Engineer: The starting design is a nanobody against an acylphosphatase from Weissella. How does it sit on the target?

Target: MTIQAIQVQVTGRVQGVGFRYFVKLEAKRLGLVGSATNQADGSVLALAQGEETVLADFIDFLTHRQPAPYGRVDAVQQKIVAVNPQLTRFETH

Starting design: QVQLQESGGGLVQPGGSLRLSCAASGTSGLSSVVGWYRQAPGKERELVASIYPYDIPLYAESVEGRFTISRDNVKNTLYLQMNSLKPEDTAMYYCRDARTDSWGQGTQVTVSS

Structure prediction before any mutation:
Amino acid sequence: MTIQAIQVQVTGRVQGVGFRYFVKLEAKRLGLVGSATNQADGSVLALAQGEETVLADFIDFLTHRQPAPYGRVDAVQQKIVAVNPQLTRFETH
Amino acid sequence: QVQLQESGGGLVQPGGSLRLSCAASGTSGLSSVVGWYRQAPGKERELVASIYPYDIPLYAESVEGRFTISRDNVKNTLYLQMNSLKPEDTAMYYCRDARTDSWGQGTQVTVSS
Repeated sequence: MTIQAIQVQVTGRVQGVGFRYFVKLEAKRLGLVGSATNQADGSVLALAQGEETVLADFIDFLTHRQPAPYGRVDAVQQKIVAVNPQLTRFETH
Repeated sequence: QVQLQESGGGLVQPGGSLRLSCAASGTSGLSSVVGWYRQAPGKERELVASIYPYDIPLYAESVEGRFTISRDNVKNTLYLQMNSLKPEDTAMYYCRDARTDSWGQGTQVTVSS
């Protein structure tokens, strides 16, 4: 069992369309902790921490499942980041 | 289950290159979530690079731009091309199949002048 953390920058029509709510809902269903935060450039920055196979499912969700009906994910950029053991929930900001 | 065997490690000078291979055998071959970890003496094992479904690569910041992960589904083999090697890259490198929680035995990479 291996806990990892990833950062995912999500670009597209992802602010003002309920996107962070749908991301939080899926992250909670998957048992992930972290955050989804609106950025000044119109993107959303997601931080997700959990088991590696679950992180893979989360990226698939962000990339291919178009979580917000009135939004559109155009691209994701991802990288591995340091685990923060203090995280206990998934928050939107 | 899958059995994993790494190869390609060795001693190399700083700035050099190595290509690691991880051959998978067993009933199913490589799964959709596979990657490379490394462990230097006295340190915790750390994730270096992974391939997720749809061949999406992820890299640790310390290796981004220098290492390239890839896989060959015909040969059932995972690769790590390591360029511009630094002494800090010295470690035992392990292949992992995350869906089966399978690990190889490791291959040593030593970067020293």

Analyst: It leans on CDR2 and nearby framework, with residues numbered sequentially along each chain rather than by an antibody scheme. The target's Glu52, on a helix, takes hydrogen bonds from binder Tyr37 and Ser50 and a salt bridge from Arg96. Binder Tyr52 lies along that helix, while binder residues 56 to 59 run beside the target strand carrying Gln78 and Ile80. All structures and binding effects here are computed estimates that no experiment has tested.

Engineer: What does Tyr52Arg do in the binder's CDR2?

Analyst: It ranks far worse than the start, our initial reference. The tyrosine rests against target Glu52, Leu55, Ala56 and Ile59, whereas the arginine design has no reliable pose. That patch is largely nonpolar, so a flexible, charged chain is probably a poor substitute for a broad ring.

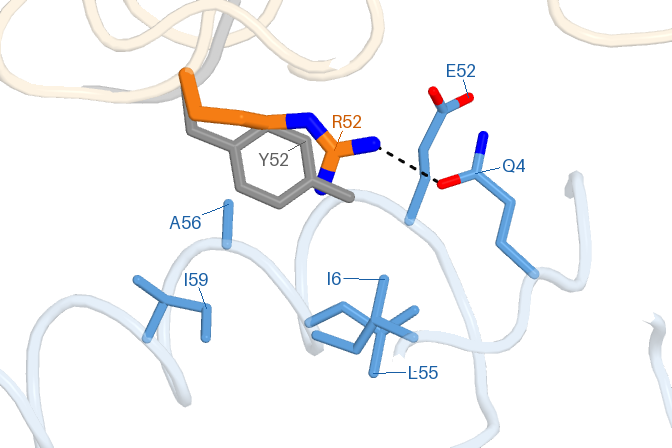
Tyr52Arg near target Glu52, Leu55, Ala56 and Ile59, with the old side chain gray, the new one orange and target residues blue. These views use one predicted model apiece and draw its polar contacts as dashes; a bond that most other predictions lack is treated as absent in the text.

Engineer: And Ile56His, further along that loop?

Analyst: That is predicted to impair binding. The isoleucine leans on target Gln78, and with histidine the binder's placement becomes uncertain. The spot may prefer an aliphatic side chain to a polar ring.

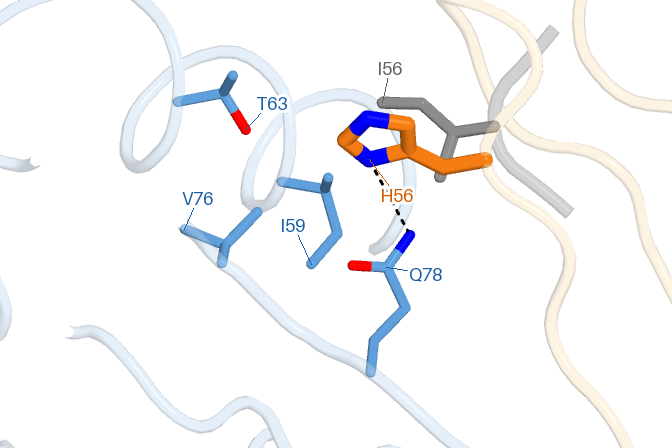
Ile56His with target Ile59, Thr63, Val76 and Gln78.

Engineer: How does Ser50Tyr fare, also in CDR2?

Analyst: It ranks much worse. The serine hydrogen bonds to target Glu52, and no dependable complex emerges with tyrosine. Both have a hydroxyl, but tyrosine holds it much farther from the backbone, on a ring that probably has no room here.

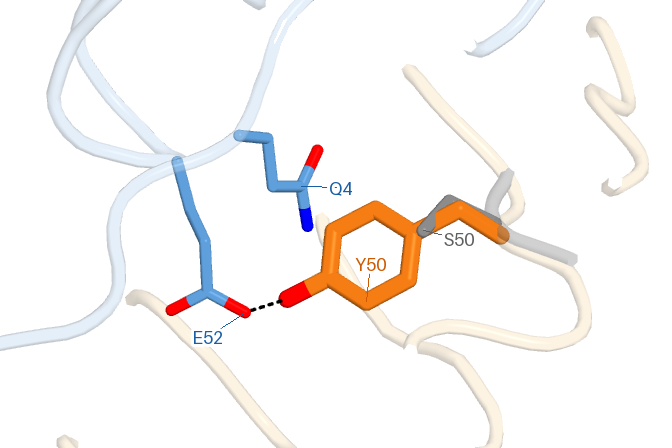
Ser50Tyr beside target Gln4 and Glu52.

Engineer: What about Arg99Thr in CDR3?

Analyst: This design ranks better and becomes the reference. The arginine's salt bridge with target Asp57 goes, and threonine only grazes target Thr53. Elsewhere, binder Val33 gains contact with Thr53, Leu47 meets target Glu52, and Tyr52 hydrogen bonds to that glutamate. A smaller residue may let the binder settle against the helix, outweighing the lost charge pair.

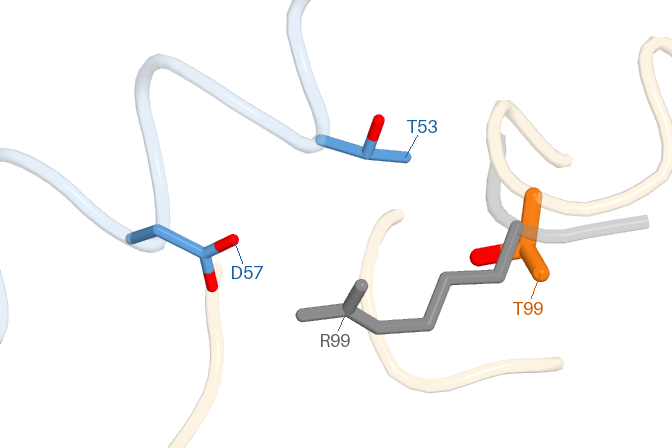
Arg99Thr with target Thr53 and Asp57.

Engineer: With Thr99 in place, what comes of Ser50Thr?

Analyst: It is predicted to impair binding severely. Threonine could in principle keep serine's hydrogen bond to target Glu52, yet the design has no trustworthy pose. Together with the tyrosine result, this suggests a space too tight for even an extra methyl group.

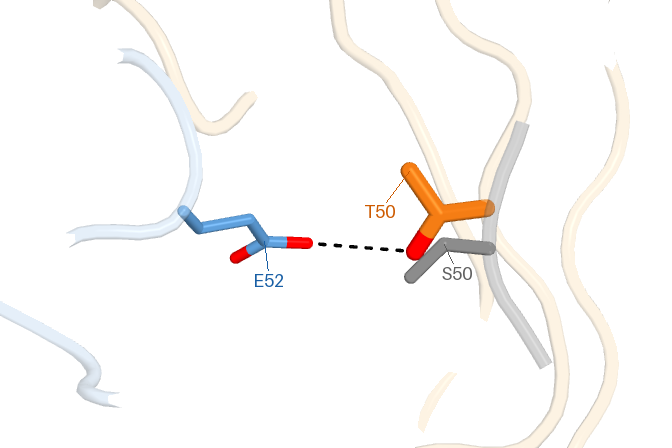
Ser50Thr next to target Glu52.

Engineer: How does Val33Arg in CDR1 compare?

Analyst: It ranks far below the reference. The valine sits against target Glu52 and Thr53, while the arginine design cannot be placed with confidence. A positive charge near a glutamate sounds attractive, but binder Arg96 already pairs with it, and a long chain probably disrupts the close fit.

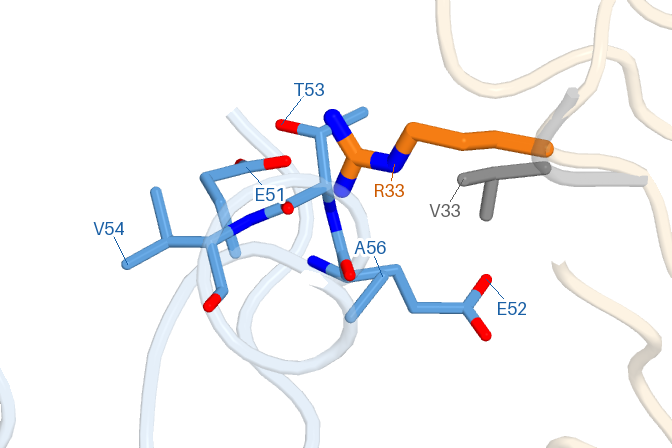
Val33Arg laid onto the earlier design's pose, with target Glu51, Glu52, Thr53 and Ala56.

Engineer: What happens with Tyr59Glu in CDR2?

Analyst: It is predicted to improve binding, so it joins Thr99 in the reference. Either residue makes the same backbone-to-backbone hydrogen bond with target Ile80. The gains are next door, where binder Ala60 now touches Ile80 and Glu61 touches target Lys79. Replacing the ring may let this stretch lie closer to the strand, and a negative charge may suit the nearby lysine, though Glu59 shows no direct pairing with it.

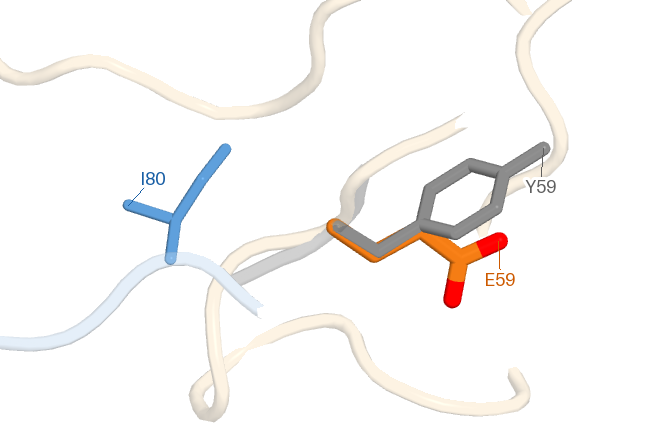
Tyr59Glu alongside target Ile80.

Engineer: Back in CDR3, what is the effect of Thr99Leu?

Analyst: The design ranks much worse. Leucine brushes target Thr53 as lightly as threonine does, and binder Val33 loses its contact with that residue. The same contact is missing with arginine at 99, so a larger side chain may hold CDR1 off the helix. Such a small contact difference does not fully explain the size of the drop.

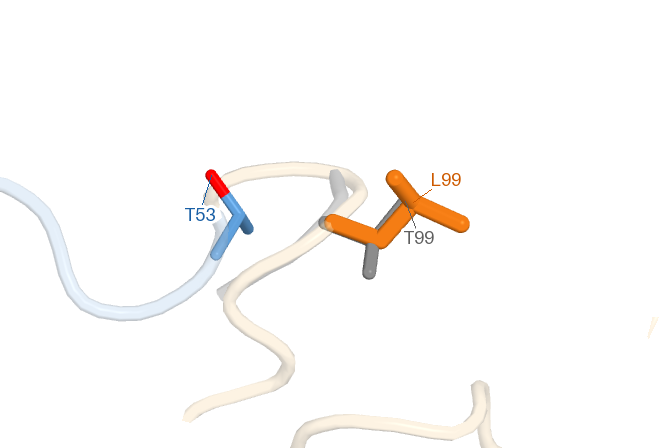
Thr99Leu near target Thr53.

Engineer: And Arg96Lys, in the same loop?

Analyst: Binding is predicted to be greatly impaired. Lysine keeps the salt bridge with target Glu52 and adds a hydrogen bond to target Thr2. Binder Tyr37 also gains a hydrogen bond to target Gln4, Asp101 gains one to the backbone of target Met1, and Ala98 meets Glu52. However, binder Val33 and Leu47 lose their packing against Glu52, and Ser50 loses its hydrogen bond to it. Arginine's broad guanidinium group may hold the glutamate where those neighbors can all reach it, which charge alone does not ensure.

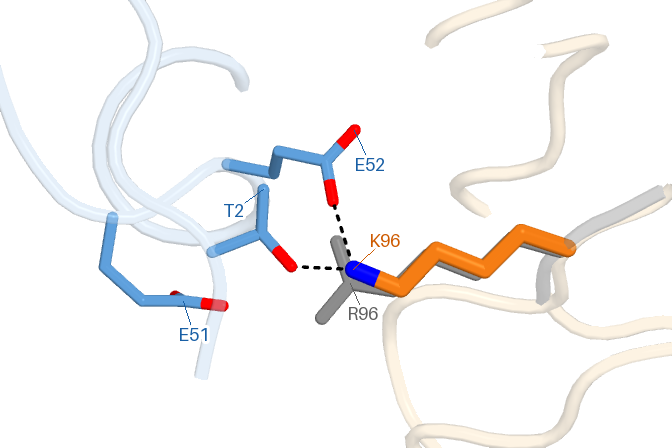
Arg96Lys with target Thr2, Glu51 and Glu52.

Engineer: Where does Leu58Tyr in CDR2 land?

Analyst: It ranks far worse. The leucine nestles among Ile6, Gln78 and Ile80 on the target's strands, and the tyrosine design finds no convincing pose. This mostly nonpolar recess seems to fit leucine's shape, and a long, rigid ring with a polar tip probably does not match it.

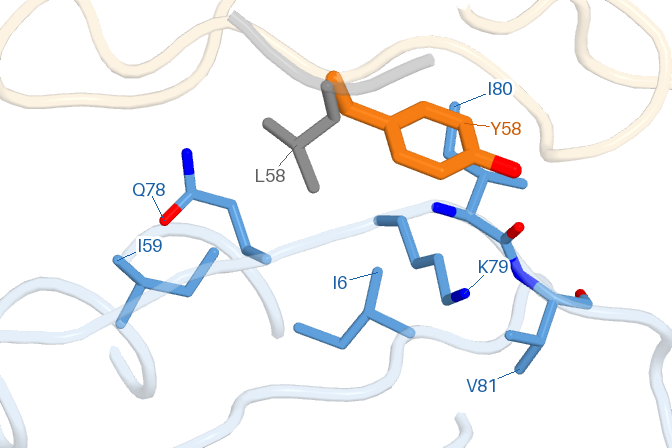
Leu58Tyr laid onto the earlier design's pose, with target Ile6, Ile59, Gln78 and Ile80.

Engineer: What does Val33Ser do to CDR1?

Analyst: It is predicted to impair binding heavily. Valine's contacts with target Glu52 and Thr53 give way to an unresolved pose. Serine offers less nonpolar surface and may leave a gap. Since arginine also fares badly, the position appears to need a compact hydrophobic side chain.

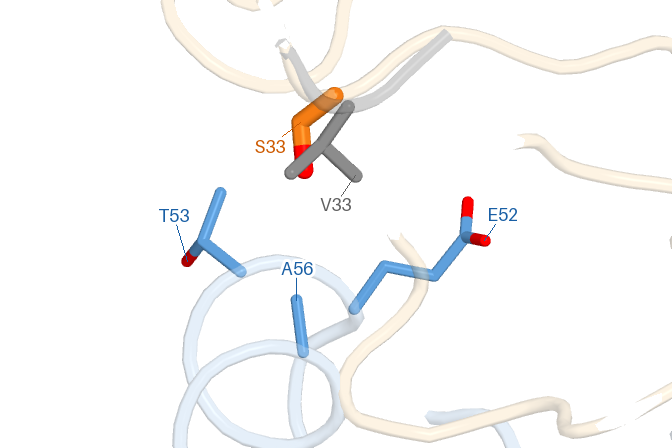
Val33Ser laid onto the earlier design's pose, with target Glu52, Thr53 and Ala56.

Engineer: How about Pro53Asn in CDR2?

Analyst: That ranks better and is carried forward with Thr99 and Glu59. Proline hardly reaches target Ala56, whereas asparagine rests against it and hydrogen bonds to its backbone. Asparagine can donate hydrogen bonds, which proline cannot, and this added grip on the helix plausibly outweighs binder Tyr54 losing contact with target His64.

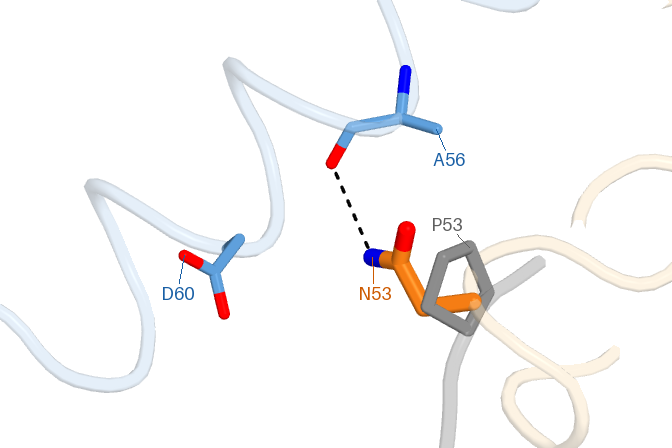
Pro53Asn with target Ala56 and Asp60.

Engineer: What is the result of Pro57Leu, in that loop too?

Analyst: It ranks far worse than the updated reference. The backbone hydrogen bond to target Gln78 survives, and leucine adds contact with target Ala56, but the interface rearranges. Binder Tyr52 loses both its packing and its hydrogen bond with target Glu52, and picks up target Asp60. Binder Leu47 also leaves Glu52, although Leu58 now touches it and Arg96 hydrogen bonds to target Thr2. Proline's rigidity may keep the loop shaped so that Tyr52 stays on the glutamate.

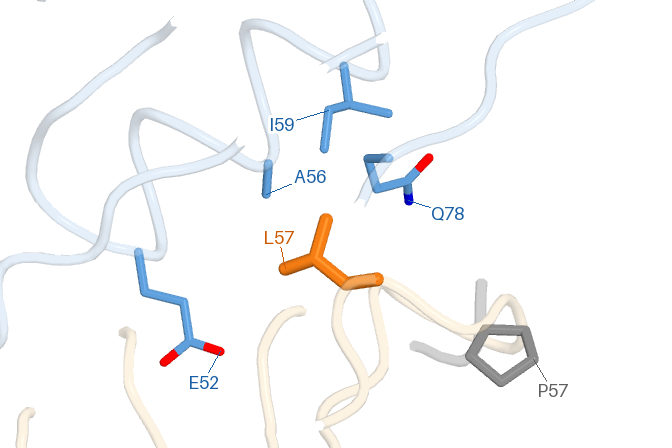
Pro57Leu with the old binder laid onto the new pose, showing target Glu52, Ala56, Ile59 and Gln78.

Engineer: And Leu58Pro, one position along?

Analyst: A large impairment of binding is predicted. Leucine's packing with target Ile6, Gln78 and Ile80 is replaced by a pose too uncertain to interpret. Proline probably cannot reach into the recess, and it may distort the backbone between binder residues 57 and 59, which both hydrogen bond to the target strand.

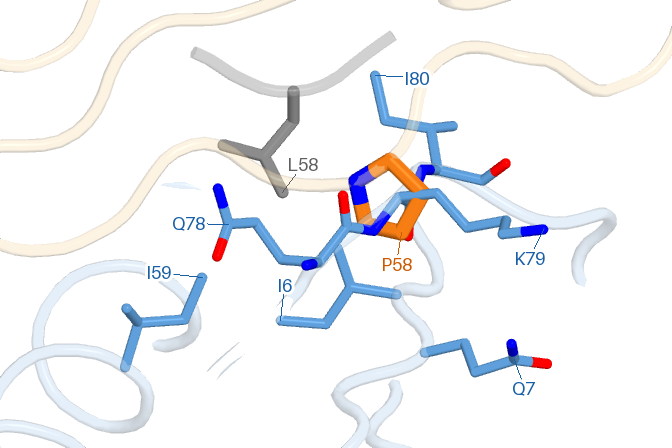
Leu58Pro laid onto the earlier design's pose, with target Ile6, Gln78, Lys79 and Ile80.

Engineer: How does Ile56Leu in CDR2 rank?

Analyst: About the same, so the reference keeps isoleucine. Leucine retains the contact with target Gln78 and also reaches target Ile59, without an evident benefit. Set against histidine, this suggests that aliphatic character matters here more than the exact branching.

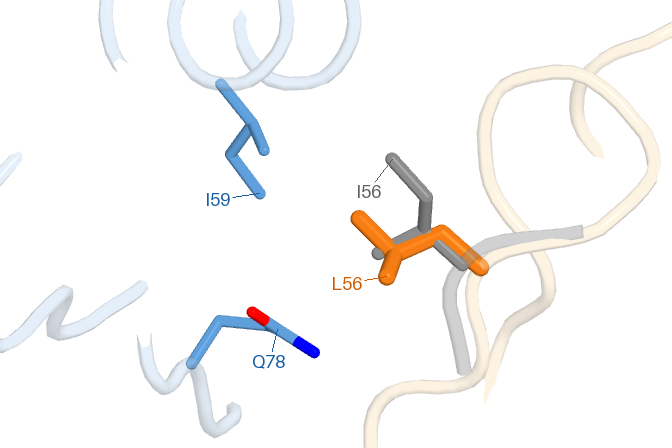
Ile56Leu with target Ile59 and Gln78.

Engineer: What does Tyr52Leu do?

Analyst: It ranks much worse. The reference tyrosine covers target Glu52, Leu55, Ala56 and Ile59 and hydrogen bonds to the glutamate, while the leucine design has no credible placement. Leucine is hydrophobic but lacks both the flat face and the hydroxyl. With arginine also doing poorly, the site seems to favor tyrosine's combination, though these changes do not separate the two features.

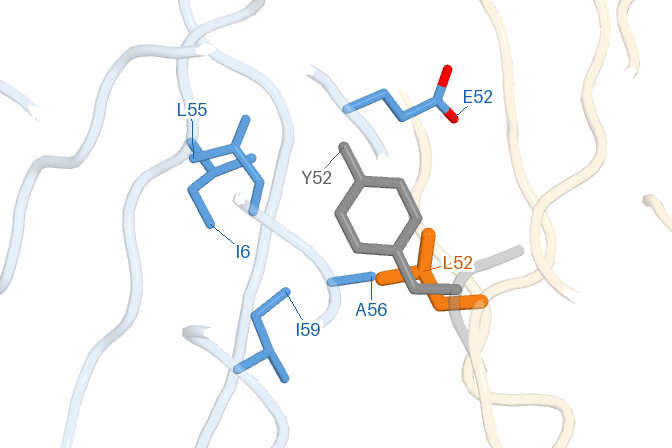
Tyr52Leu with target Ile6, Glu52, Leu55, Ala56 and Ile59.

Engineer: Which design comes out best overall?

Analyst: The one with Pro53Asn + Tyr59Glu + Arg99Thr. It ranks far better than the start and has a confidently predicted interface, in which binder Glu61 and Glu64 also form salt bridges with target Lys79.

Final design: QVQLQESGGGLVQPGGSLRLSCAASGTSGLSSVVGWYRQAPGKERELVASIYNYDIPLEAESVEGRFTISRDNVKNTLYLQMNSLKPEDTAMYYCRDATTDSWGQGTQVTVSS

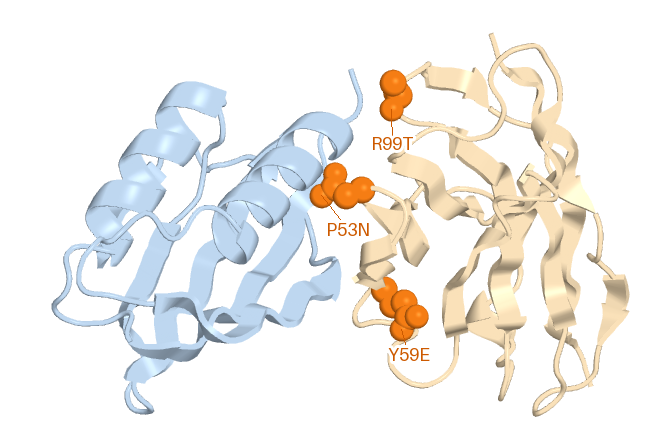
The whole final complex, with the target pale blue, the binder pale orange and the side chains that differ from the start as orange spheres.

Engineer: So what does this target want from a binder?

Analyst: The predictions favor a close fit around the target's Glu52. On the binder, that means arginine at 96 for the salt bridge, hydroxyls from Tyr37, a small Ser50 and an aromatic Tyr52, and compact nonpolar packing from Val33 and Leu47. Along the same target helix, they favor asparagine at binder position 53 to reach the Ala56 backbone, and a small residue such as threonine at 99.

On the strand side, they favor binder Leu58 against target Ile6, Gln78 and Ile80, flanked by backbone hydrogen bonds from Pro57 and Glu59. Binder position 56 takes isoleucine or leucine, and acidic framework residues complement target Lys79.

They argue against extra bulk at binder positions 50 and 99, polar replacements at 33 and 56, and giving up Tyr52, Pro57 or Leu58. Even a conservative swap or a new contact is disfavored when it comes with a loosening of the cluster around the target's Glu52.